# A helical minibinder against an Asgard 4Fe-4S ferredoxin

The starting design is a 71-residue minibinder that lays its first two helices, and the loop between them, against a 4Fe-4S ferredoxin from the Asgard group. All structures and outcomes described here are computed, and none comes from an experiment.

Target sequence: MAFDKNRVNSAILECNVGDKRFQQTRRLLLYGTCLPDRYPEIFEKFSEGRTPIHACLEDLHMDHVGYKLANIIKYSKIEEMTILTIDGSPHCYQLHVLGQDIKRHFAPEVEISHHIIEKGKLYEISYQTITVARHLHRVQKLLEKKGS

Starting binder: GGYYAEQLKQYTQDLVNDLFDKHDDDDEAVNNAVMRFMDIHEYIEKYGPEMSLAEIRRYRREARRIYRAAQ

Computed backbone of the complex, before any changes:
């Protein structure tokens, strides 16, 4: 597999918090590191109008990613963040949890949306779903059944 | 309360994740158990800081009972 220089420059811990790409869009796409290889068409669609950054919490420490992310958001005055992962993986779930922690504790003004891919299909996930457990589509179906 | 209420929330999340890891999404007993855990999550979100230690312990025992019954 050929090395993609742009993918390295989009790795969250390797980014400069003041990178002009953040300020050009003021909209982040935070995605699981493996997602473009698995779902390139969905990735390209979500990248339109957003500055993509990736993390894999299997490899990286959540505290380091969270601190860097909070600084990117504040320094570059990010207005919106979209979080896109596969469903079910504990490490991908933790990215969604991190987004909610950022919203709750550091940047309540930022609009955050959550999206997952389950069995090749794309779903938007509510924050209420994220608080319950991983396997977010399965949780969301039960939450919707409860609330009608 | 608030610290122990957050621990209760984490405990119930761990139980739901374990049930999902072990059971398919068409398991009616598991699905019913998870919906009961969702009621607990909602209560903690609303009242967690005000929950007494005795109330937290009662919910923890209830969560364990729900989990064991769904196994």
């Amino acid at each position: 597999m050929a090395f993609d220089k742009n993918r390295v420059n989009s790795a969250i811990l390797e980014c400069n918090v003041g990178d002009k790409r953040f300020q050009q869009t003021r909209r982040l796409l935070l995605y699981g590191t493996c997602l473009p290889d698995r779902y390139p068409e969905i990735f390209e669609k979500f990248s339109e109008g957003r500055t993509p950054i990736h993390a894999c919490l299997e490899d990286l420490h959540m505290d380091h990613v969270g601190y860097k992310l909070a600084n990117i958001i504040k320094y570059s005055k990010i207005e919106e963040m979209t979080i896109l992962t596969i469903d079910g993986s504990p490490h991908c779930y933790q990215l969604h949890v991190l987004g909610q922690d950022i919203k709750r504790h550091f940047a309540p003004e930022v609009e955050i949306s959550h999206h997952i891919i389950e069995k090749g299909k794309l779903y938007e996930i509510s924050y209420q779903t994220i608080t319950v457990a991983r396997h977010l589509h399965r949780v969301q179906k039960l939450l919707e059944k409860k609330g009608s | 309360g608030g610290y122990y209420a957050e621990q209760l929330k984490q405990y119930t999340q761990d139980l739901v994740n374990d049930l999902f890891d072990k059971h398919d999404d068409d398991d009616e007993a598991v699905n019913n158990a998870v919906m009961r855990f969702m009621d607990i999550h909602e209560y903690i979100e609303k009242y967690g800081p005000e929950m007494s230690l005795a109330e937290i312990r009662r919910y923890r025992r209830e969560a364990r009972r729900i989990y064991r019954a769904a196994q």

Binder helix 1 follows the target from T131 through the A133–H135 loop and into the next helix, using Q13, V16, N17, F20 and D21. The binder's connecting loop sits against target R138 and K141. Helix 2 covers a hydrophobic patch made of target V132, V139, L142 and L143, with binder M38 in the middle and D39 pairing with target K146 at the edge.

Each mutant is built on the best design so far, which I call the template, and compared with it. Substitutions are always in the binder.

## The hydrophobic patch and its borders

H41→L changes a helix 2 histidine that rests against target V132. With this substitution, the complex is predicted to strengthen. Leucine touches the same valine, so the likely benefit is a better chemical match: a valine side chain offers no hydrogen bonds to a polar imidazole, while leucine needs none and suits a helix well. L41 goes into the template.

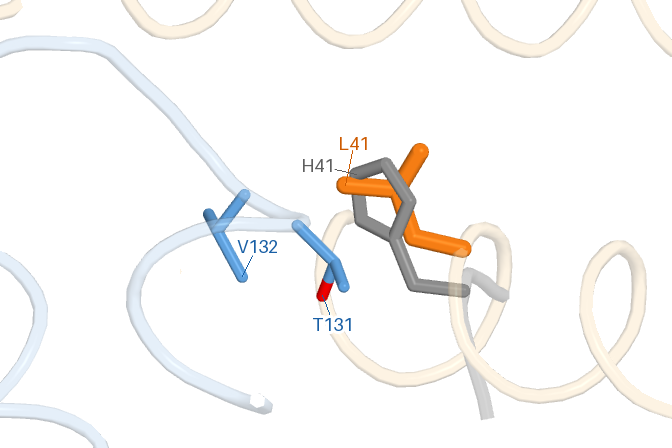
H41→L beside target T131 and V132, with the old side chain in gray, the new one in orange and target residues in blue. In every panel, a dashed line is a polar contact in that particular model; a bond that most other predictions lack is treated as absent in the text.

F20→M/A29→E pairs a helix 1 change with one in helix 2. F20 lies against target H135, R138, V139 and L142, and its backbone hydrogen-bonds to R138, whereas A29 has no lasting contact with the target. This mutant is computed to bind more strongly than the template. M20 retains everything but the L142 contact, and E29 stays clear of the target. Flexible methionine may settle into the site more easily than a rigid ring, or glutamate may complement the basic surface from a distance, but the two effects cannot be separated here. Both substitutions are carried forward, so the template now has M20, E29 and L41.

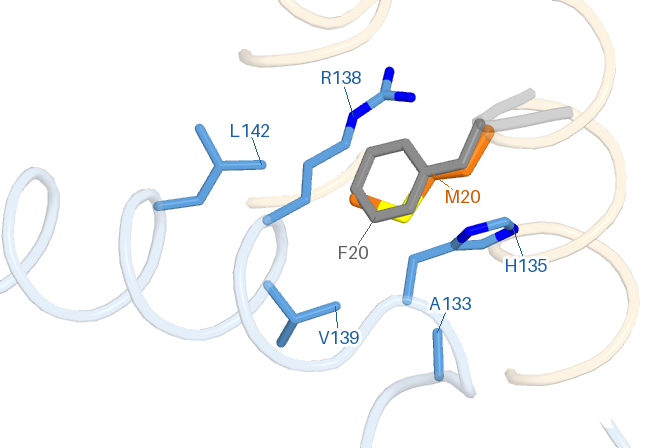
F20→M among target A133, H135, R138, V139 and L142.

M20→L/F37→M replaces the methionine that touches target H135, R138 and V139, along with a helix 2 phenylalanine that makes no regular target contact. The variant is predicted to bind less strongly. L20 keeps H135 and R138 but loses V139, and M37 does not engage the target. Elsewhere, binder E42 picks up a hydrogen bond to target Q128 and a salt bridge to K146, evidently without making up the difference. Leucine's shorter reach may be the problem, although removing F37 could also disturb the binder's own packing. The template is unchanged.

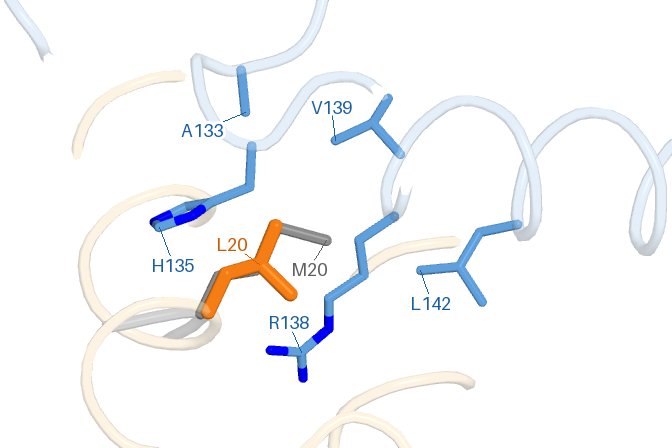
M20→L with target A133, H135, R138, V139 and L142 around it.

## Helix 1 along target T131 to H135

V16→I enlarges a side chain that sits on target A133. The variant is expected to keep about the affinity of the template. Isoleucine still contacts A133, while binder Q13 gains a hydrogen bond to the V132 backbone and N17 loses its packing against A133. The site seems to have room for an extra carbon without rewarding it, and V16 stays.

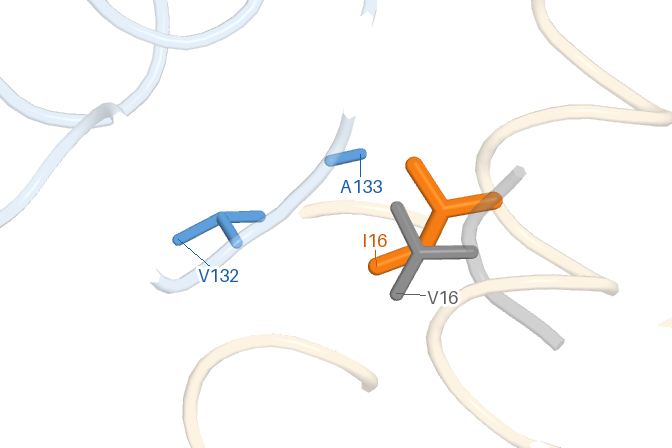
V16→I next to target V132 and A133.

Q13→R/E45→A alters both helices. In the template, Q13 hydrogen-bonds to the backbone of target T131, and E45 forms a salt bridge with target R104. With these substitutions, the complex is predicted to form less readily. R13 keeps the hydrogen bond and adds contact with V132, but A45 no longer reaches the target, and the backbone of binder D24 loses its hydrogen bond to R138. Both changes make the binder more positive opposite a basic surface, so either could contribute. Neither is kept.

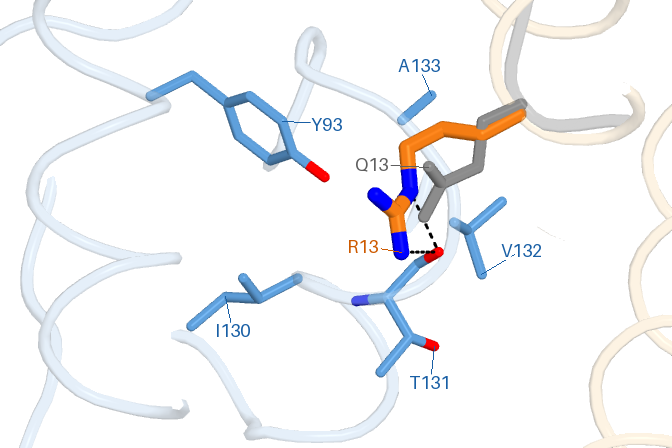
Q13→R near target Y93, I130, T131, V132 and A133.

N17→E/L41→Y changes the asparagine that lies on target A133 and R134 and hydrogen-bonds to the R134 backbone, plus the leucine on V132. In the prediction, the complex weakens sharply. No reliable binding arrangement emerges, so there are no new contacts to inspect. Glutamate lacks asparagine's hydrogen-bond donor, and tyrosine puts a bulky, partly polar ring against a valine. Either could be responsible, and both are dropped.

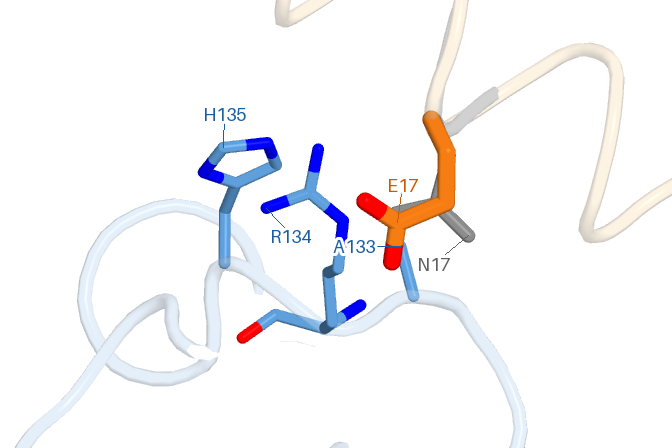
N17→E by target A133, R134 and H135, with the mutant overlaid on the earlier design's pose.

Q13→R now comes alone, replacing the glutamine bonded to the T131 backbone while E45 remains. This binder is modelled as binding more weakly than the template. Arginine again holds the hydrogen bond and touches V132, so the contacts do not explain the decline. Its size or positive charge may be unwelcome here. The arginine is enough to do harm, which leaves the separate effect of E45→A unknown. Q13 stays.

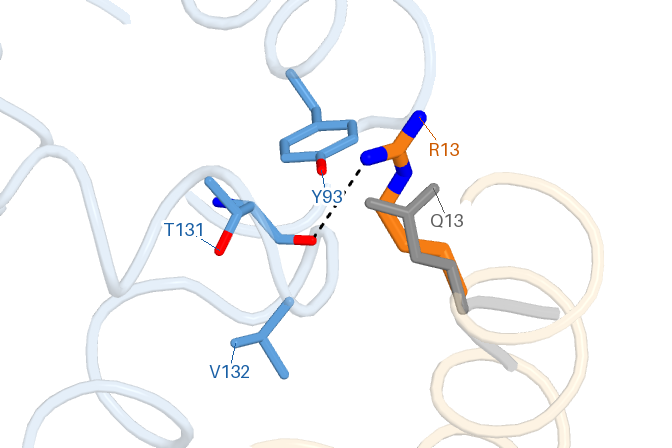
Q13→R on its own, beside target Y93, T131 and V132.

## The acidic edge of helix 2

E42→D shortens an acid that only grazes target Q128. The variant is expected to bind about as strongly as the template. Aspartate makes the same glancing contact and preserves the charge, as fits a peripheral position where exact length matters little. The template keeps E42.

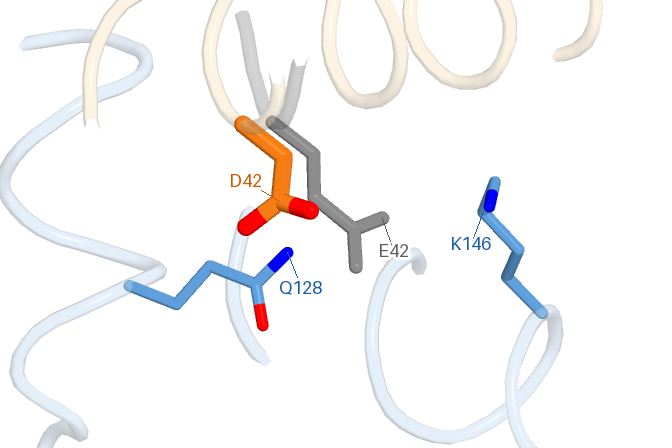
E42→D with target Q128 and K146.

D39→Q neutralizes the aspartate that forms a salt bridge with target K146. This variant is predicted to lose affinity. Glutamine only brushes the lysine, binder M35 also loses contact with it, and the template's salt bridge between binder E28 and target K145 disappears. The charge at 39 therefore seems to help hold this stretch of helix 2 against the target's lysines, a job a neutral amide does less well. D39 is retained.

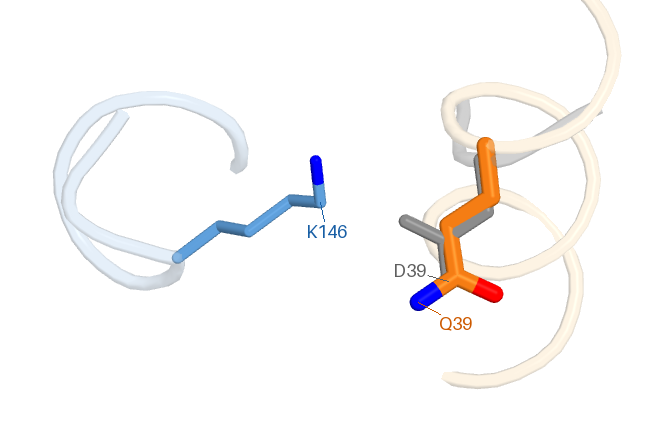
D39→Q opposite target K146.

## The target-facing side of helix 1

K9→F puts an aromatic ring in place of a lysine with no persistent target contact. The complex is expected to form about as readily as with the template. F9 settles against target T131, and binder Q13 adds a hydrogen bond to Y93 and contact with V132. A larger interface is not automatically a better one, and these additions may be too exposed to contribute much. K9 remains.

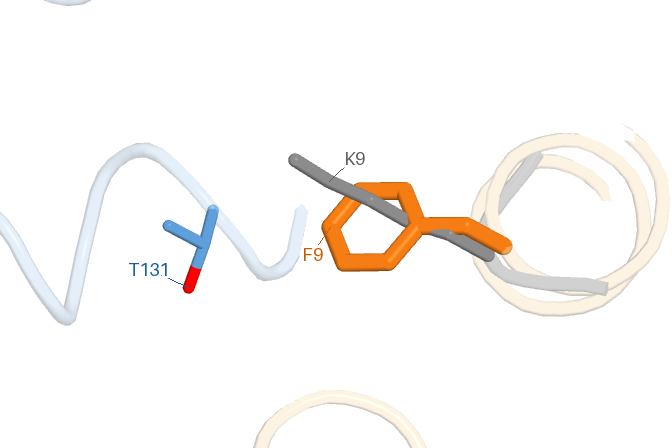
K9→F alongside target T131.

Q13→M/M20→V replaces the glutamine bonded to the T131 backbone and the methionine lying across target H135, R138 and V139. With this pair, the modelled complex weakens greatly, and the binder can no longer be placed with confidence. Methionine cannot reproduce the amide's hydrogen bond, while valine is short and, being β-branched, less comfortable in a helix. Both are plausible causes, and neither substitution is adopted.

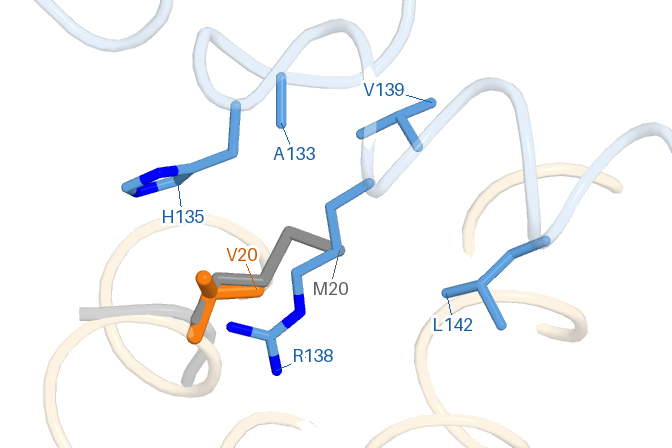
M20→V among target A133, H135, R138, V139 and L142, shown by superposing the mutant on the earlier design's pose.

D21→G removes a side chain that makes a salt bridge with target R134 and a hydrogen bond with H135. This binder is computed to bind far more weakly than the template, and it has no dependable docked position. Losing the carboxylate probably releases the target loop, though glycine could also loosen the end of helix 1. D21 stays.

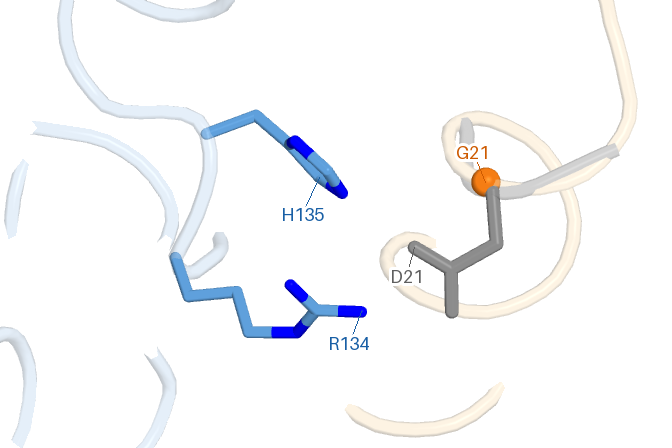
D21→G near target R134 and H135, with the mutant placed on the earlier design's pose.

Q13→E keeps the shape of the side chain bonded to the T131 backbone but turns its amide into an acid. The variant is predicted to bind much less strongly. E13 only skims T131 and V132, the hydrogen bond is gone, and binder E45 loses its salt bridge with target R104. If glutamine donates to a backbone carbonyl, a carboxylate cannot stand in for it. Taken with the arginine result, this suggests the site prefers a neutral donor of moderate size, and Q13 is kept.

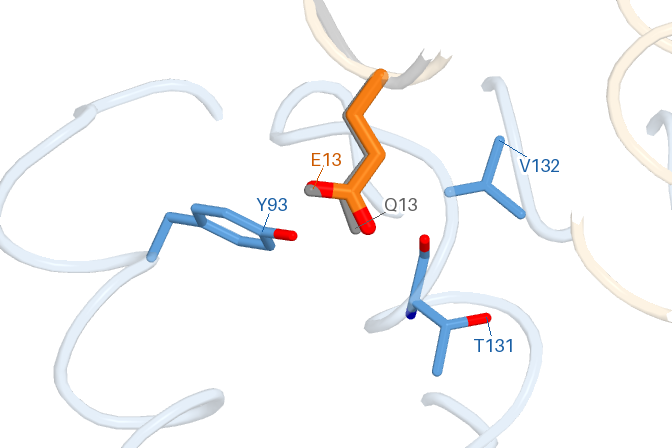
Q13→E beside target Y93, T131 and V132.

M20→F/I56→V restores the original ring in place of the methionine on target H135, R138 and V139, and trims a helix 3 residue with no stable target contact. The variant is expected to lose affinity. F20 touches H135, R138 and L142 but misses V139, and V56 stays off the interface. Since E29 is still present, this leans toward methionine having helped earlier, although V56 could be weakening the binder's fold. The template stands.

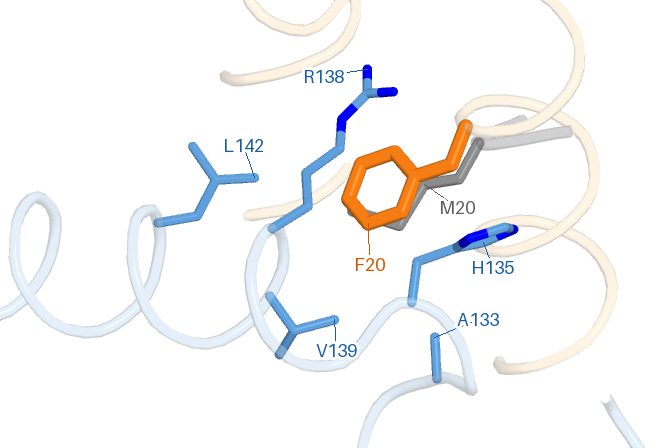
M20→F surrounded by target A133, H135, R138, V139 and L142.

## Contacts on either side of the binder's loop

D21→E/N31→G lengthens the acid that holds target R134 and H135 and removes a helix 2 side chain resting on L142. With both changes, the complex is predicted to form far less readily, and no trustworthy arrangement is found. Glutamate keeps the charge but may overshoot its partners, while glycine gives up the L142 contact and may destabilize the helix. The blame cannot be divided, and neither change is kept.

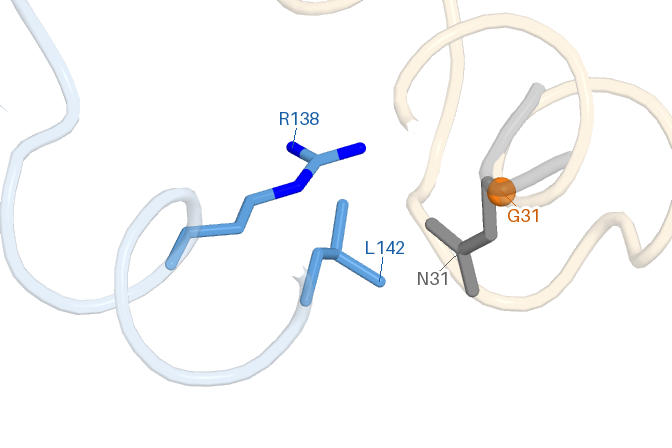
N31→G with target R138 and L142, the mutant superposed on the earlier design's pose.

E28→I puts a hydrophobic side chain where glutamate pairs with target K145. Owing to this substitution, the computed complex weakens drastically, leaving the binder's position uncertain. Isoleucine cannot pair with the lysine, and an acid near the start of a helix often stabilizes the helix itself, so the cost may be twofold. E28 is retained.

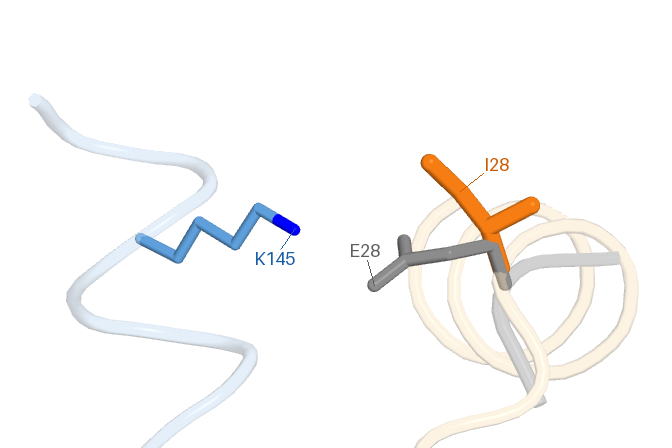
E28→I opposite target K145, overlaid on the earlier design's pose.

E28→W/D39→Q replaces the acids paired with target K145 and K146. This binder is predicted to bind far more weakly than the template, with no convincing bound structure. D39→Q alone caused a smaller decline, so the tryptophan probably adds to the damage. As with isoleucine, hydrophobic bulk appears to be a poor substitute for the charge at 28. Both substitutions are discarded.

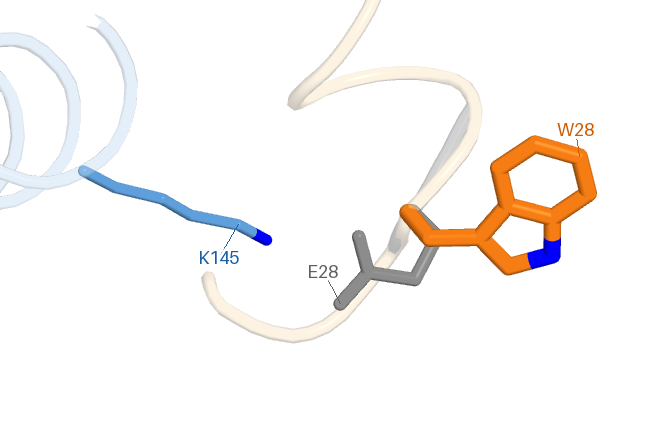
E28→W by target K145, with the mutant set onto the earlier design's pose.

D21→A cuts the aspartate bound to target R134 and H135 back to a methyl group. The variant is expected to bind much less strongly, and its placement is unreliable. Alanine is a good helix former, so glycine's flexibility is unlikely to be the whole explanation for D21→G. The shared loss of the carboxylate is the simpler reading, and D21 stays.

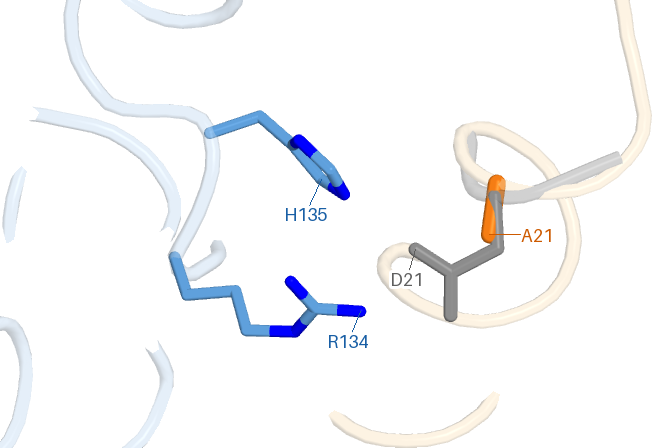
D21→A near target R134 and H135, superposed on the earlier design's pose.

## What this target wants from a binder

The best design overall carries F20→M/A29→E/H41→L. It is predicted to bind far better than the starting design, and its interface is modelled with confidence.

Final binder: GGYYAEQLKQYTQDLVNDLMDKHDDDDEEVNNAVMRFMDILEYIEKYGPEMSLAEIRRYRREARRIYRAAQ

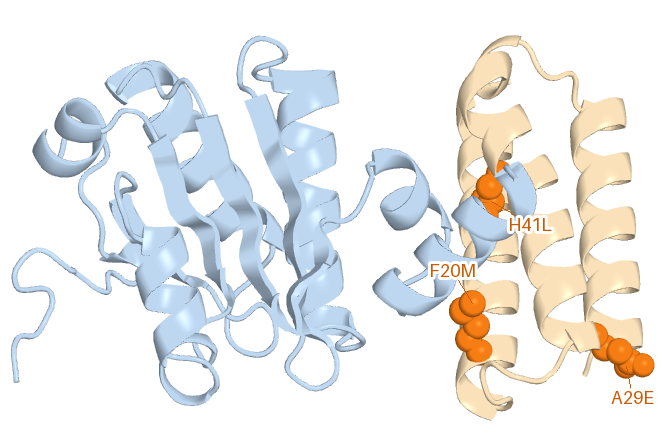
The whole final complex, with the target in pale blue, the binder in pale orange and the side chains that differ from the start as orange spheres.

On the hydrophobic patch, the predictions favor aliphatic side chains: binder L41 on target V132 and, less certainly because it never changed alone, M20 reaching V139. Binder M38 spans the patch, with V34 and M35 beside it, though none of these was varied.

Along the target's T131–H135 stretch, they favor precise polar partners: a neutral glutamine at binder position 13 for the T131 backbone and aspartate at 21 for R134 and H135. N17 bonds to the R134 backbone and is worth preserving, although its role was not isolated. The binder's backbone at 20, 23 and 24 holds target R138.

Around the rim, they favor acids facing the target's basic residues, especially binder E28 for K145 and D39 for K146, with weaker evidence for E45 at R104. Binder positions 9, 16 and 42 tolerate the substitutions tried without a predicted gain. The changes to avoid are a charge of either sign at 13, a small uncharged residue at 21, a hydrophobe at 28 and loss of the acid at 39.